# Reading an antibody interface on a grass SUMO-like domain

The starting design is an antibody Fv modelled against a Rad60/SUMO-like domain-containing protein from Poaceae, the grasses.

Target: MITLKVLDNEGRRAVHTMRTSDKLQALMDAYYAKASDVTYGTGTFMFDGSVRLRGCKTPADLDLNDGDEIEFYETQVGGGRGCA

Starting design: VH: EVQLQQSGPELVQPGASVKISCKTSGYTFNLFRVHWVKQSHGKSLEWIGGILFKPGRTSYKQSFKDKATLTVDKSSSTAYMELNSLTSEDSAVYYCATIGHYYWGQGTLVTVSA VL: DILLTQSPAILSVSPGERVSFSCRASQSVNDDVHWFQQRINGSPRLLIEYELKAASGIPSRFSGSGSGTDFTLTINSVESEDIADYYCQQLKRKRQTFGSGTKLEIK

This is the structural model for those sequences.
Amino acid sequence: MITLKVLDNEGRRAVHTMRTSDKLQALMDAYYAKASDVTYGTGTFMFDGSVRLRGCKTPADLDLNDGDEIEFYETQVGGGRGCA
Amino acid sequence: EVQLQQSGPELVQPGASVKISCKTSGYTFNLFRVHWVKQSHGKSLEWIGGILFKPGRTSYKQSFKDKATLTVDKSSSTAYMELNSLTSEDSAVYYCATIGHYYWGQGTLVTVSA
Amino acid sequence: DILLTQSPAILSVSPGERVSFSCRASQSVNDDVHWFQQRINGSPRLLIEYELKAASGIPSRFSGSGSGTDFTLTINSVESEDIADYYCQQLKRKRQTFGSGTKLEIK
């Protein structure tokens, strides 16, 4: 189990505890449920400002550790499909 | 839209220090991470480190820990990199970049002359 | 660190030709390879993001392929504006590394 922190431009801080084998979609869904002023699916989750999180990936896939911070941006970046 | 504007070129003597700025605009400064990259003439890009505007947390490539210092000024949405004890090996173009490397500054040329 | 080796160092082709750029990683990076274009005196520009998809606004002549340790950037029909250096990048292990680069020259 690891705990990840989602930080956004509004100063909101959402924490999510998950297994390193669980899909990151759960973290994204939990963030959107808490951020009622943000339309579902309209933002971008980044680790370390350089790695875009994709919902079908796991913390293990991205070598995420307990206490790592995920940055949420209210704008979409990237031109590729997600996890097909 | 996100824009990154870097300070102008620097010509400095060996042993001096230089401080490069990267002004960010088009988003709030509450939660932005800026990365710095070195490119020596005719060579590839090399990651130096990164800094999160709030709370100013840094990470460095090991080889740059004693060379570079990253800071931010939240009030001006500006990130800074200071390079100390300059040698000719530090002559390079330095870039700032953010948001998955989709946005890059224009680069700052640092020339260290004897 | 994961080393990225690009070959060849220089490609010289005529307009309209198909070219391929090679990037080899010292260990598997799955599909987490980015490709960048850097024109003379320009900043790097993201061409291909992970999952081998072109970044927004990139011409369709650019494509990426490969997996594991071997990756390829392809330009189907080279144009004179494609004169640039091309770099691959990996983001696995929370640290960025860039390839050695390949210079594209147009005859």

Structures and effects on binding are all computed, not measured, and may be mistaken. Numbering is sequential along each chain. Antibody residues carry VH or VL, and bare residue names belong to the target.

VH lies across L7 to N9, the D48 to S50 turn and the strand holding E69, E71 and Y73. VL offers acidic side chains to R52, R54 and K57, and basic ones to D63 and D68. Both chains touch the tail from V77 onward.

## VH H101->D / VL A54->G / VL L91->Y

VH H101 rests on S50, VL L91 on S50 and V51, and VL A54 has no steady partner. What does changing them do?

The modelled interface holds about level, so the start remains the working design. VL Y91 keeps V51, while VH D101 and VL G54 only graze the target. New contacts with N9 may offset those lost at F47, D48 and D68.

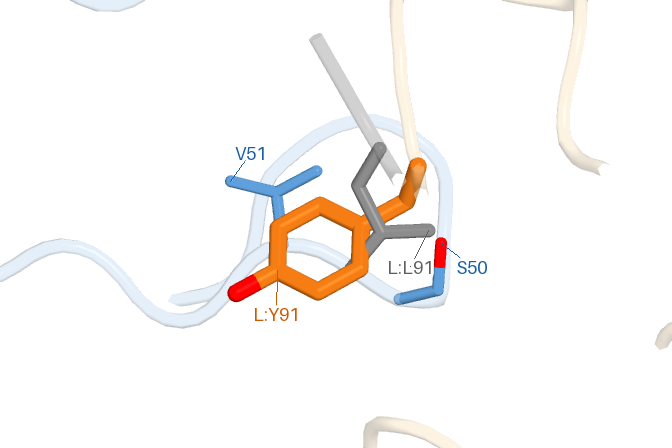
VL L91->Y beside S50 and V51, with the old side chain gray, the new one orange and target residues blue. Each close-up shows one of several predicted models, with close polar atoms joined by dashes; a bond that most other predictions lack is treated as absent in the text.

## VH R33->Y / VL N30->D / VL R93->K / VL K94->R

VH R33 forms salt bridges with D48 and E71, VL R93 with D63, and VL K94 with D68. VL N30 has no steady contact. How does rearranging these charges play out?

The modelled interface improves greatly, and this becomes the working design. VH Y33 lies against D48 and G49, and VL D30 pairs with K57. VL K93 and VL R94 both rest on F47, pairing with D68 and D48 respectively. Better charge matching may contribute, though no substitution is isolated.

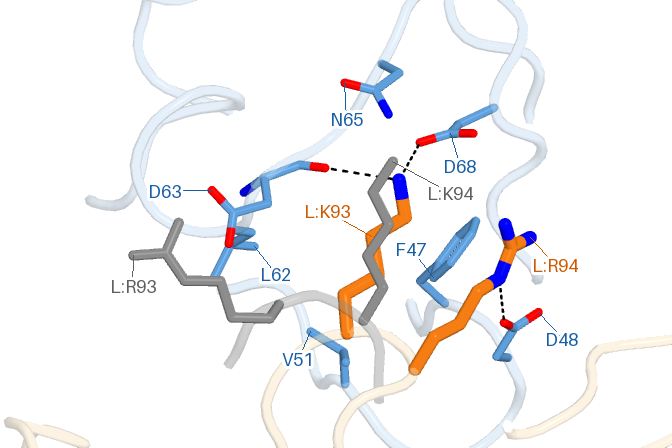
VL K94->R and VL R93->K near F47, D48, D63 and D68.

## VH H35->T / VH I99->L / VL R94->F

VH H35 hydrogen-bonds to the G49 backbone, VH I99 touches M46 and Y73, and VL R94 pairs with D48. Can less polar replacements serve?

The modelled interface deteriorates sharply. VH T35 and VL F94 only brush the target, and VH L99 shifts to V77. Losing polar anchors around the turn is a likely cause.

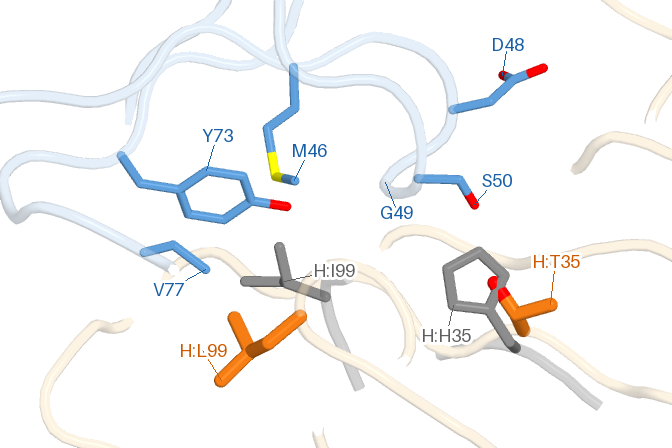
VH I99->L and VH H35->T near M46, G49, Y73 and V77.

## VH R57->K / VH G100->S / VL Y50->R

VH R57 pairs with D48, E69 and E71, VH G100 bonds to G49 backbone to backbone, and VL Y50 lies against M46, S50, R52 and G78. What follows from these substitutions?

This variant's modelled interface deteriorates. VH S100 preserves the backbone bond, but VH K57 keeps a salt bridge only with D48. VL R50 finds backbone partners yet sits near R52, where like charges probably repel.

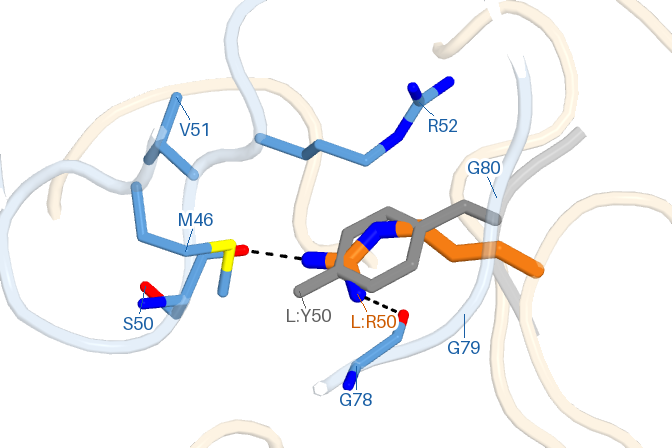
VL Y50->R near M46, S50, R52 and G78.

## VH I99->R / VL L91->T / VL K92->Y

VH I99 contacts M46 and Y73, while VL L91 and VL K92 hardly reach the target around V51. How do different side chains fare here?

The modelled interface improves, giving a new working design. VH R99 lies along G49, Y73 and V77. VL T91 hydrogen-bonds to the S50 backbone, and VL Y92 to K57. Turning glancing contacts into hydrogen bonds plausibly helps.

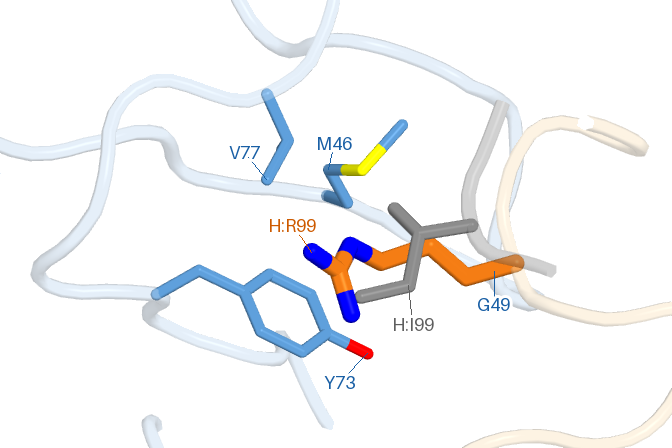
VH I99->R among M46, G49, Y73 and V77.

## VH G100->I / VL Y92->F / VL K93->H

VH G100 bonds to G49, VL Y92 bonds to K57, and VL K93 rests on L62 and pairs with D63. Do the replacements suit these partners?

The result is a large deterioration in the modelled interface. VH I100 touches M46 but loses the backbone bond. VL F92, lacking a hydroxyl, only skims K57, and VL H93 gives up D63. These polar losses probably add up.

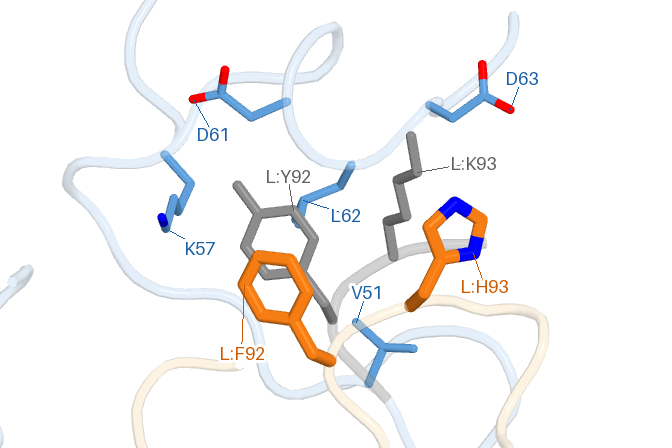
VL K93->H and VL Y92->F near K57, L62 and D63.

## VH Y33->E / VL Y50->R / VL E51->T / VL T91->A

VH Y33 holds D48 and G49, VL Y50 covers R52 and G78 to G80, VL E51 pairs with R81, and VL T91 bonds to S50. What happens when all change together?

The modelled interface deteriorates severely. No reliable binding pose emerges, so contacts cannot explain it. Placing acid near D48 and base near R52 may be responsible.

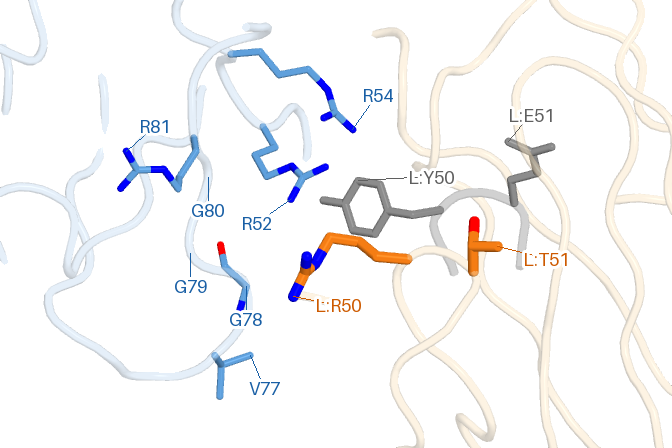
VL Y50->R and VL E51->T with R52, R54 and G78 to R81.

## VH R57->S / VH G100->N / VL Q96->T

VH R57 pairs with D48, E69 and E71, VH G100 bonds to G49, and VL Q96 to S50. How does a set of neutral, polar replacements compare?

It improves the modelled interface and becomes the working design. VH S57 hydrogen-bonds to E69, and VL T96 scarcely touches S50. VH N100 keeps the G49 bond while adding contact with M46. That may help, but the contacts do not readily explain a gain despite lost salt bridges.

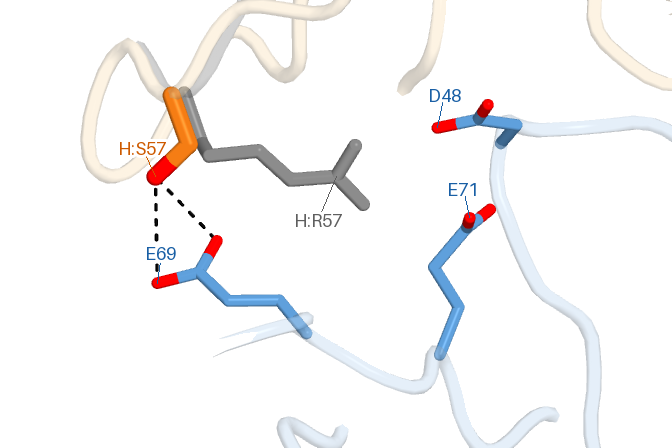
VH R57->S facing D48, E69 and E71.

## VH H35->Y / VH S57->E / VH N100->D

VH H35 and VH N100 both bond to the G49 backbone, and VH S57 to E69. What comes of a larger ring and added acids?

Here the modelled interface deteriorates. VH Y35 and VH D100 have no steady partners, and VH E57 sits against the like-charged E69. This acidic face probably disfavors more negative charge.

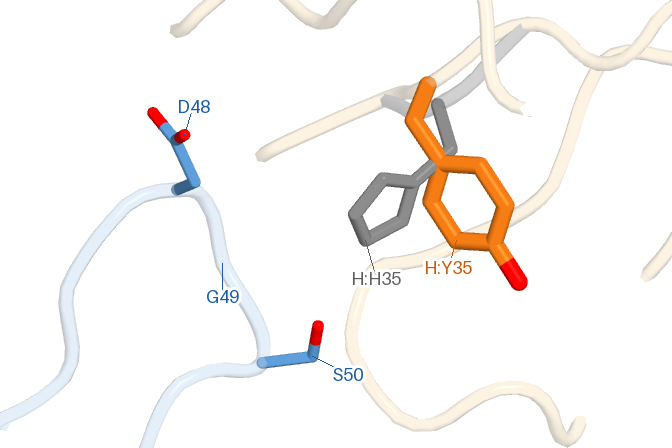
VH H35->Y beside D48, G49 and S50.

## VH F29->Q / VH R99->E / VH N100->R / VL D32->Y

VH F29 grazes N9, VH R99 lies on G49 and Y73, VH N100 holds M46 and G49, and VL D32 pairs with R54. Where does this reshuffle lead?

To a deterioration in the modelled interface. VH E99 and VH R100 keep the old partners, and new hydrogen bonds reach R52, T75 and V77. The R54 salt bridge from VL D32 and some tail contacts vanish, but the contacts give no clear explanation.

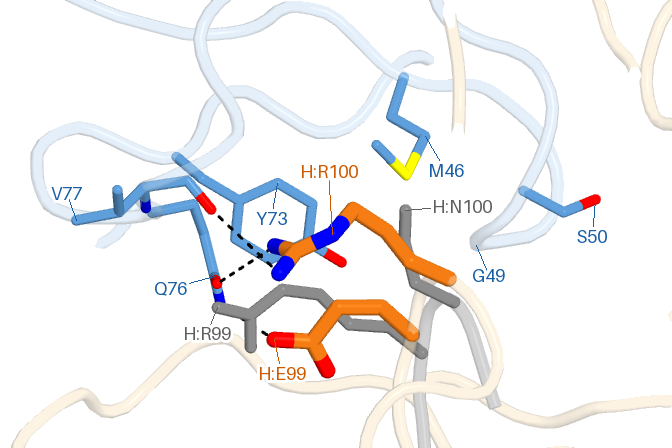
VH N100->R and VH R99->E near M46, G49, Y73 and V77.

## VH Y33->S / VL D32->S / VL Y50->L

VH Y33 covers D48 and G49, VL D32 pairs with R54, and VL Y50 lines G78 to G80. Will smaller side chains do?

With them, the modelled interface deteriorates. VH S33 bonds to E71 instead, VL S32 hardly reaches R54, and VL L50 moves to R52. Flat rings may suit these glycine surfaces, where backbone lies exposed.

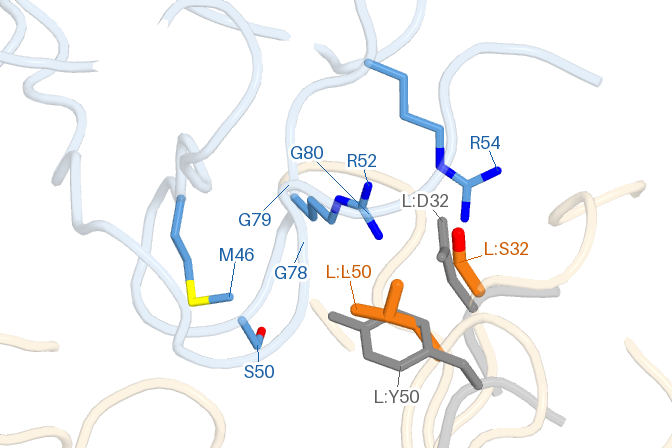
VL Y50->L and VL D32->S near R52, R54 and G78 to G80.

## VH L52->G / VH R99->Y / VL D30->E

VH L52 rests on E71, VH R99 on G49 and Y73, and VL D30 pairs with K57. How does the complex respond?

Its modelled interface deteriorates. VL E30 retains K57, but VH G52 loses contact and VH Y99 moves to V77. Backbone bonds to N9 also disappear, suggesting a looser VH fit.

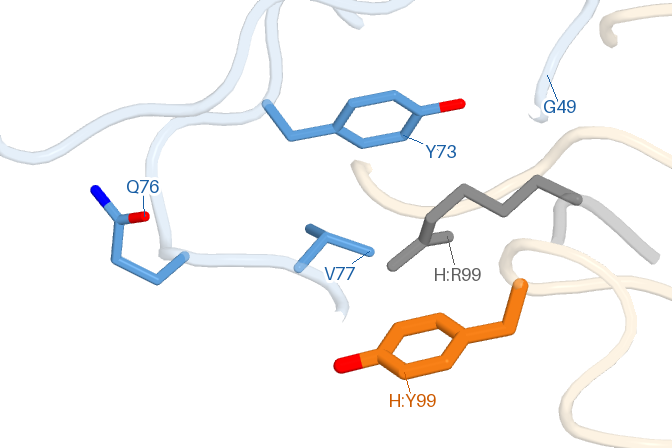
VH R99->Y near G49, Y73 and V77.

## VH R99->K / VL D32->S / VL Y50->I / VL T96->Y

VH R99 contacts G49 and Y73, VL D32 pairs with R54, VL Y50 follows the tail, and VL T96 brushes S50. What is the net effect?

The modelled interface deteriorates. VL Y96 settles on S50, but VL I50 leaves the tail for R52 and VL S32 loses its salt bridge. VH K99 has no steady partner, so positive charge alone seems insufficient there.

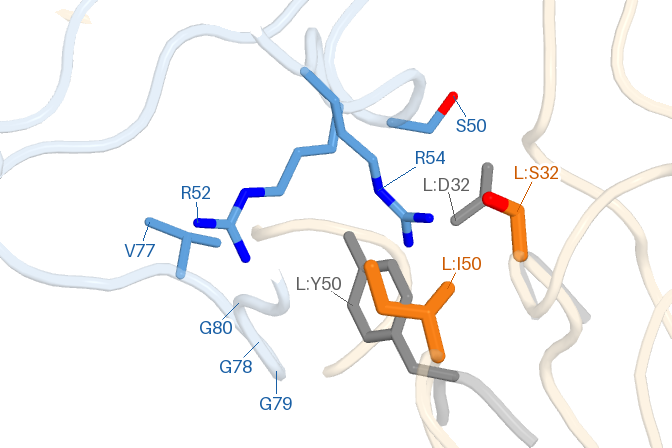
VL Y50->I and VL D32->S near R52, R54 and G78 to G80.

## VH T28->N / VH L31->G / VH Y102->L

VH T28 has no steady contact, VH L31 nestles among L7, D8, N9, E71 and Y73, and VH Y102 holds V77 and G78. How much do these side chains matter?

Replacing them together makes the modelled interface deteriorate. VH N28 and VH L102 lack stable partners, and VH G31 makes only a backbone bond to Y73. Lost packing is the likely cost.

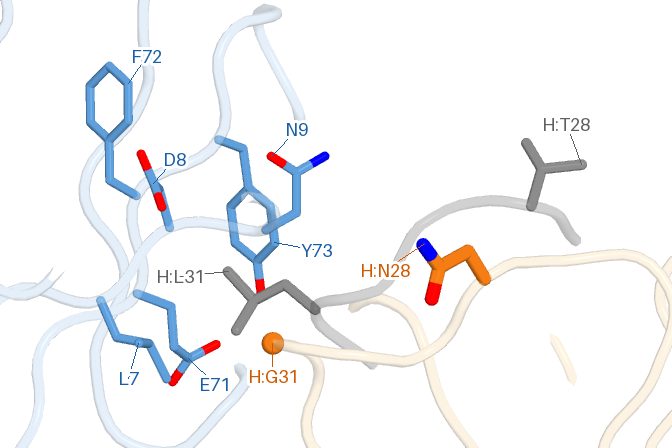
VH L31->G and VH T28->N near L7, D8, N9, E71 and Y73.

## VH F29->L / VH L31->Y / VH Y33->R / VL R94->T

VH F29 grazes N9, VH L31 sits between L7 and Y73, and VH Y33 bonds to D48. VL R94 now engages F47, L62, D63 and D68. What does this combination bring?

The modelled interface deteriorates markedly. VH L29 gains Y73, and VH R33 restores salt bridges to D48 and E71. However, VH Y31 keeps only D8 and N9, and VL T94 bonds only to D48. Those losses probably outweigh the gains.

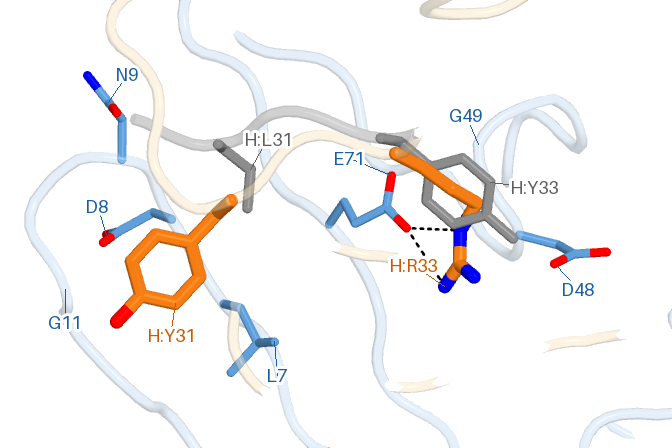
VH L31->Y and VH Y33->R near L7, N9, D48 and E71.

## VH L31->R / VH Y33->I / VL Y50->L / VL T96->H

VH L31 lies between L7 and Y73, VH Y33 on the turn and VL Y50 on the tail, while VL T96 skims S50. How is this set received?

The modelled interface deteriorates steeply, leaving no dependable pose from which to read contacts. Disturbing several packing sites at once is a possible cause.

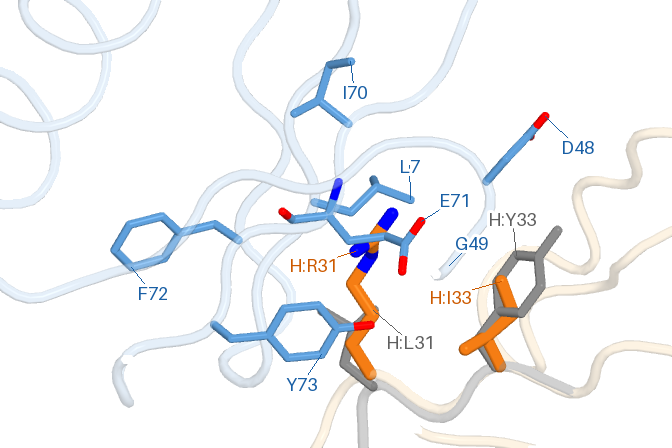
VH L31->R and VH Y33->I, overlaid on the earlier design's pose, near L7, D48, G49 and Y73.

## VH L31->T / VH Y33->V / VL D32->E

VH L31 packs from L7 across to Y73, VH Y33 bonds to the D48 backbone, and VL D32 pairs with R54. What about compact branched residues and a longer acid?

The modelled interface deteriorates, so the working design stands. VL E32 reaches both R52 and R54, but VH T31 only grazes its neighbors, and VH V33 packs without the hydrogen bond. The added salt bridge apparently cannot compensate.

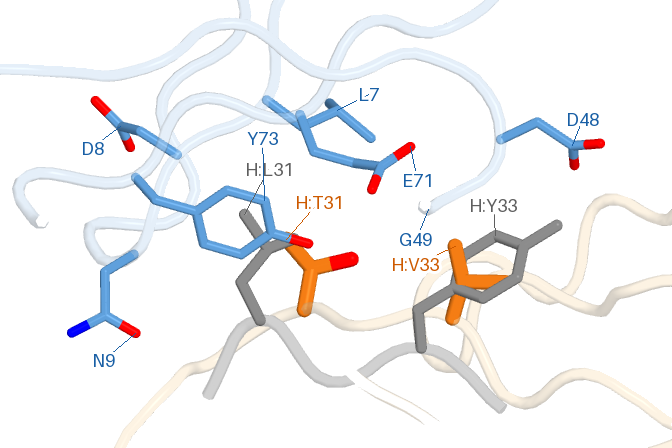
VH L31->T and VH Y33->V near L7, D48, G49 and Y73.

## What this target wants

The best design carries VH R33->Y / VH R57->S / VH I99->R / VH G100->N / VL N30->D / VL L91->T / VL K92->Y / VL R93->K / VL K94->R / VL Q96->T. Its modelled interface is confidently predicted and greatly improved over the start.

Final design: VH: EVQLQQSGPELVQPGASVKISCKTSGYTFNLFYVHWVKQSHGKSLEWIGGILFKPGSTSYKQSFKDKATLTVDKSSSTAYMELNSLTSEDSAVYYCATRNHYYWGQGTLVTVSA VL: DILLTQSPAILSVSPGERVSFSCRASQSVDDDVHWFQQRINGSPRLLIEYELKAASGIPSRFSGSGSGTDFTLTINSVESEDIADYYCQQTYKRRTTFGSGTKLEIK

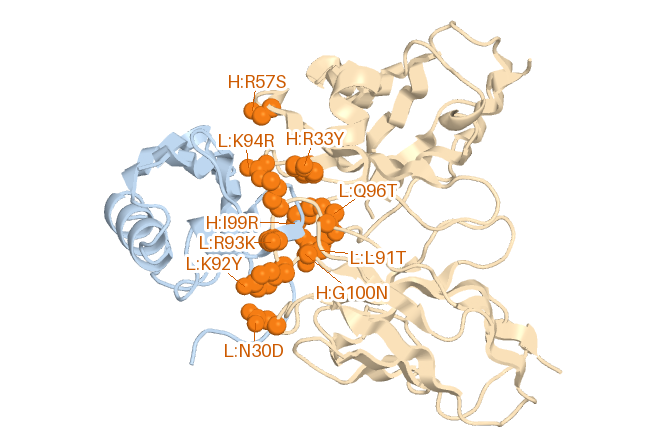
The whole final complex, target pale blue and binder pale orange, with side chains that differ from the start as orange spheres.

Substitutions always came in groups, so each position's role is inferred. The predictions favor a leucine, VH L31, between L7 and Y73, and tyrosines against glycine-bearing stretches: VH Y33 on the turn, VL Y50 and VH Y102 on the tail. They favor hydrogen bonds to the G49 and S50 backbone from VH H35, VH N100 and VL T91, with the long VH R99 lying alongside.

Around this center, they favor acids at VL D30 to VL D32 facing R54, K57 and R81, with VL Y92 also bonding to K57. The basic VL K93 and VL R94 suit the patch around F47, D63 and D68, and a small neutral VH S57 suffices beside E69.

The predictions argue against placing like charges near R52 or E69, shrinking the packing side chains, and trading close fit or backbone hydrogen bonds for extra salt bridges.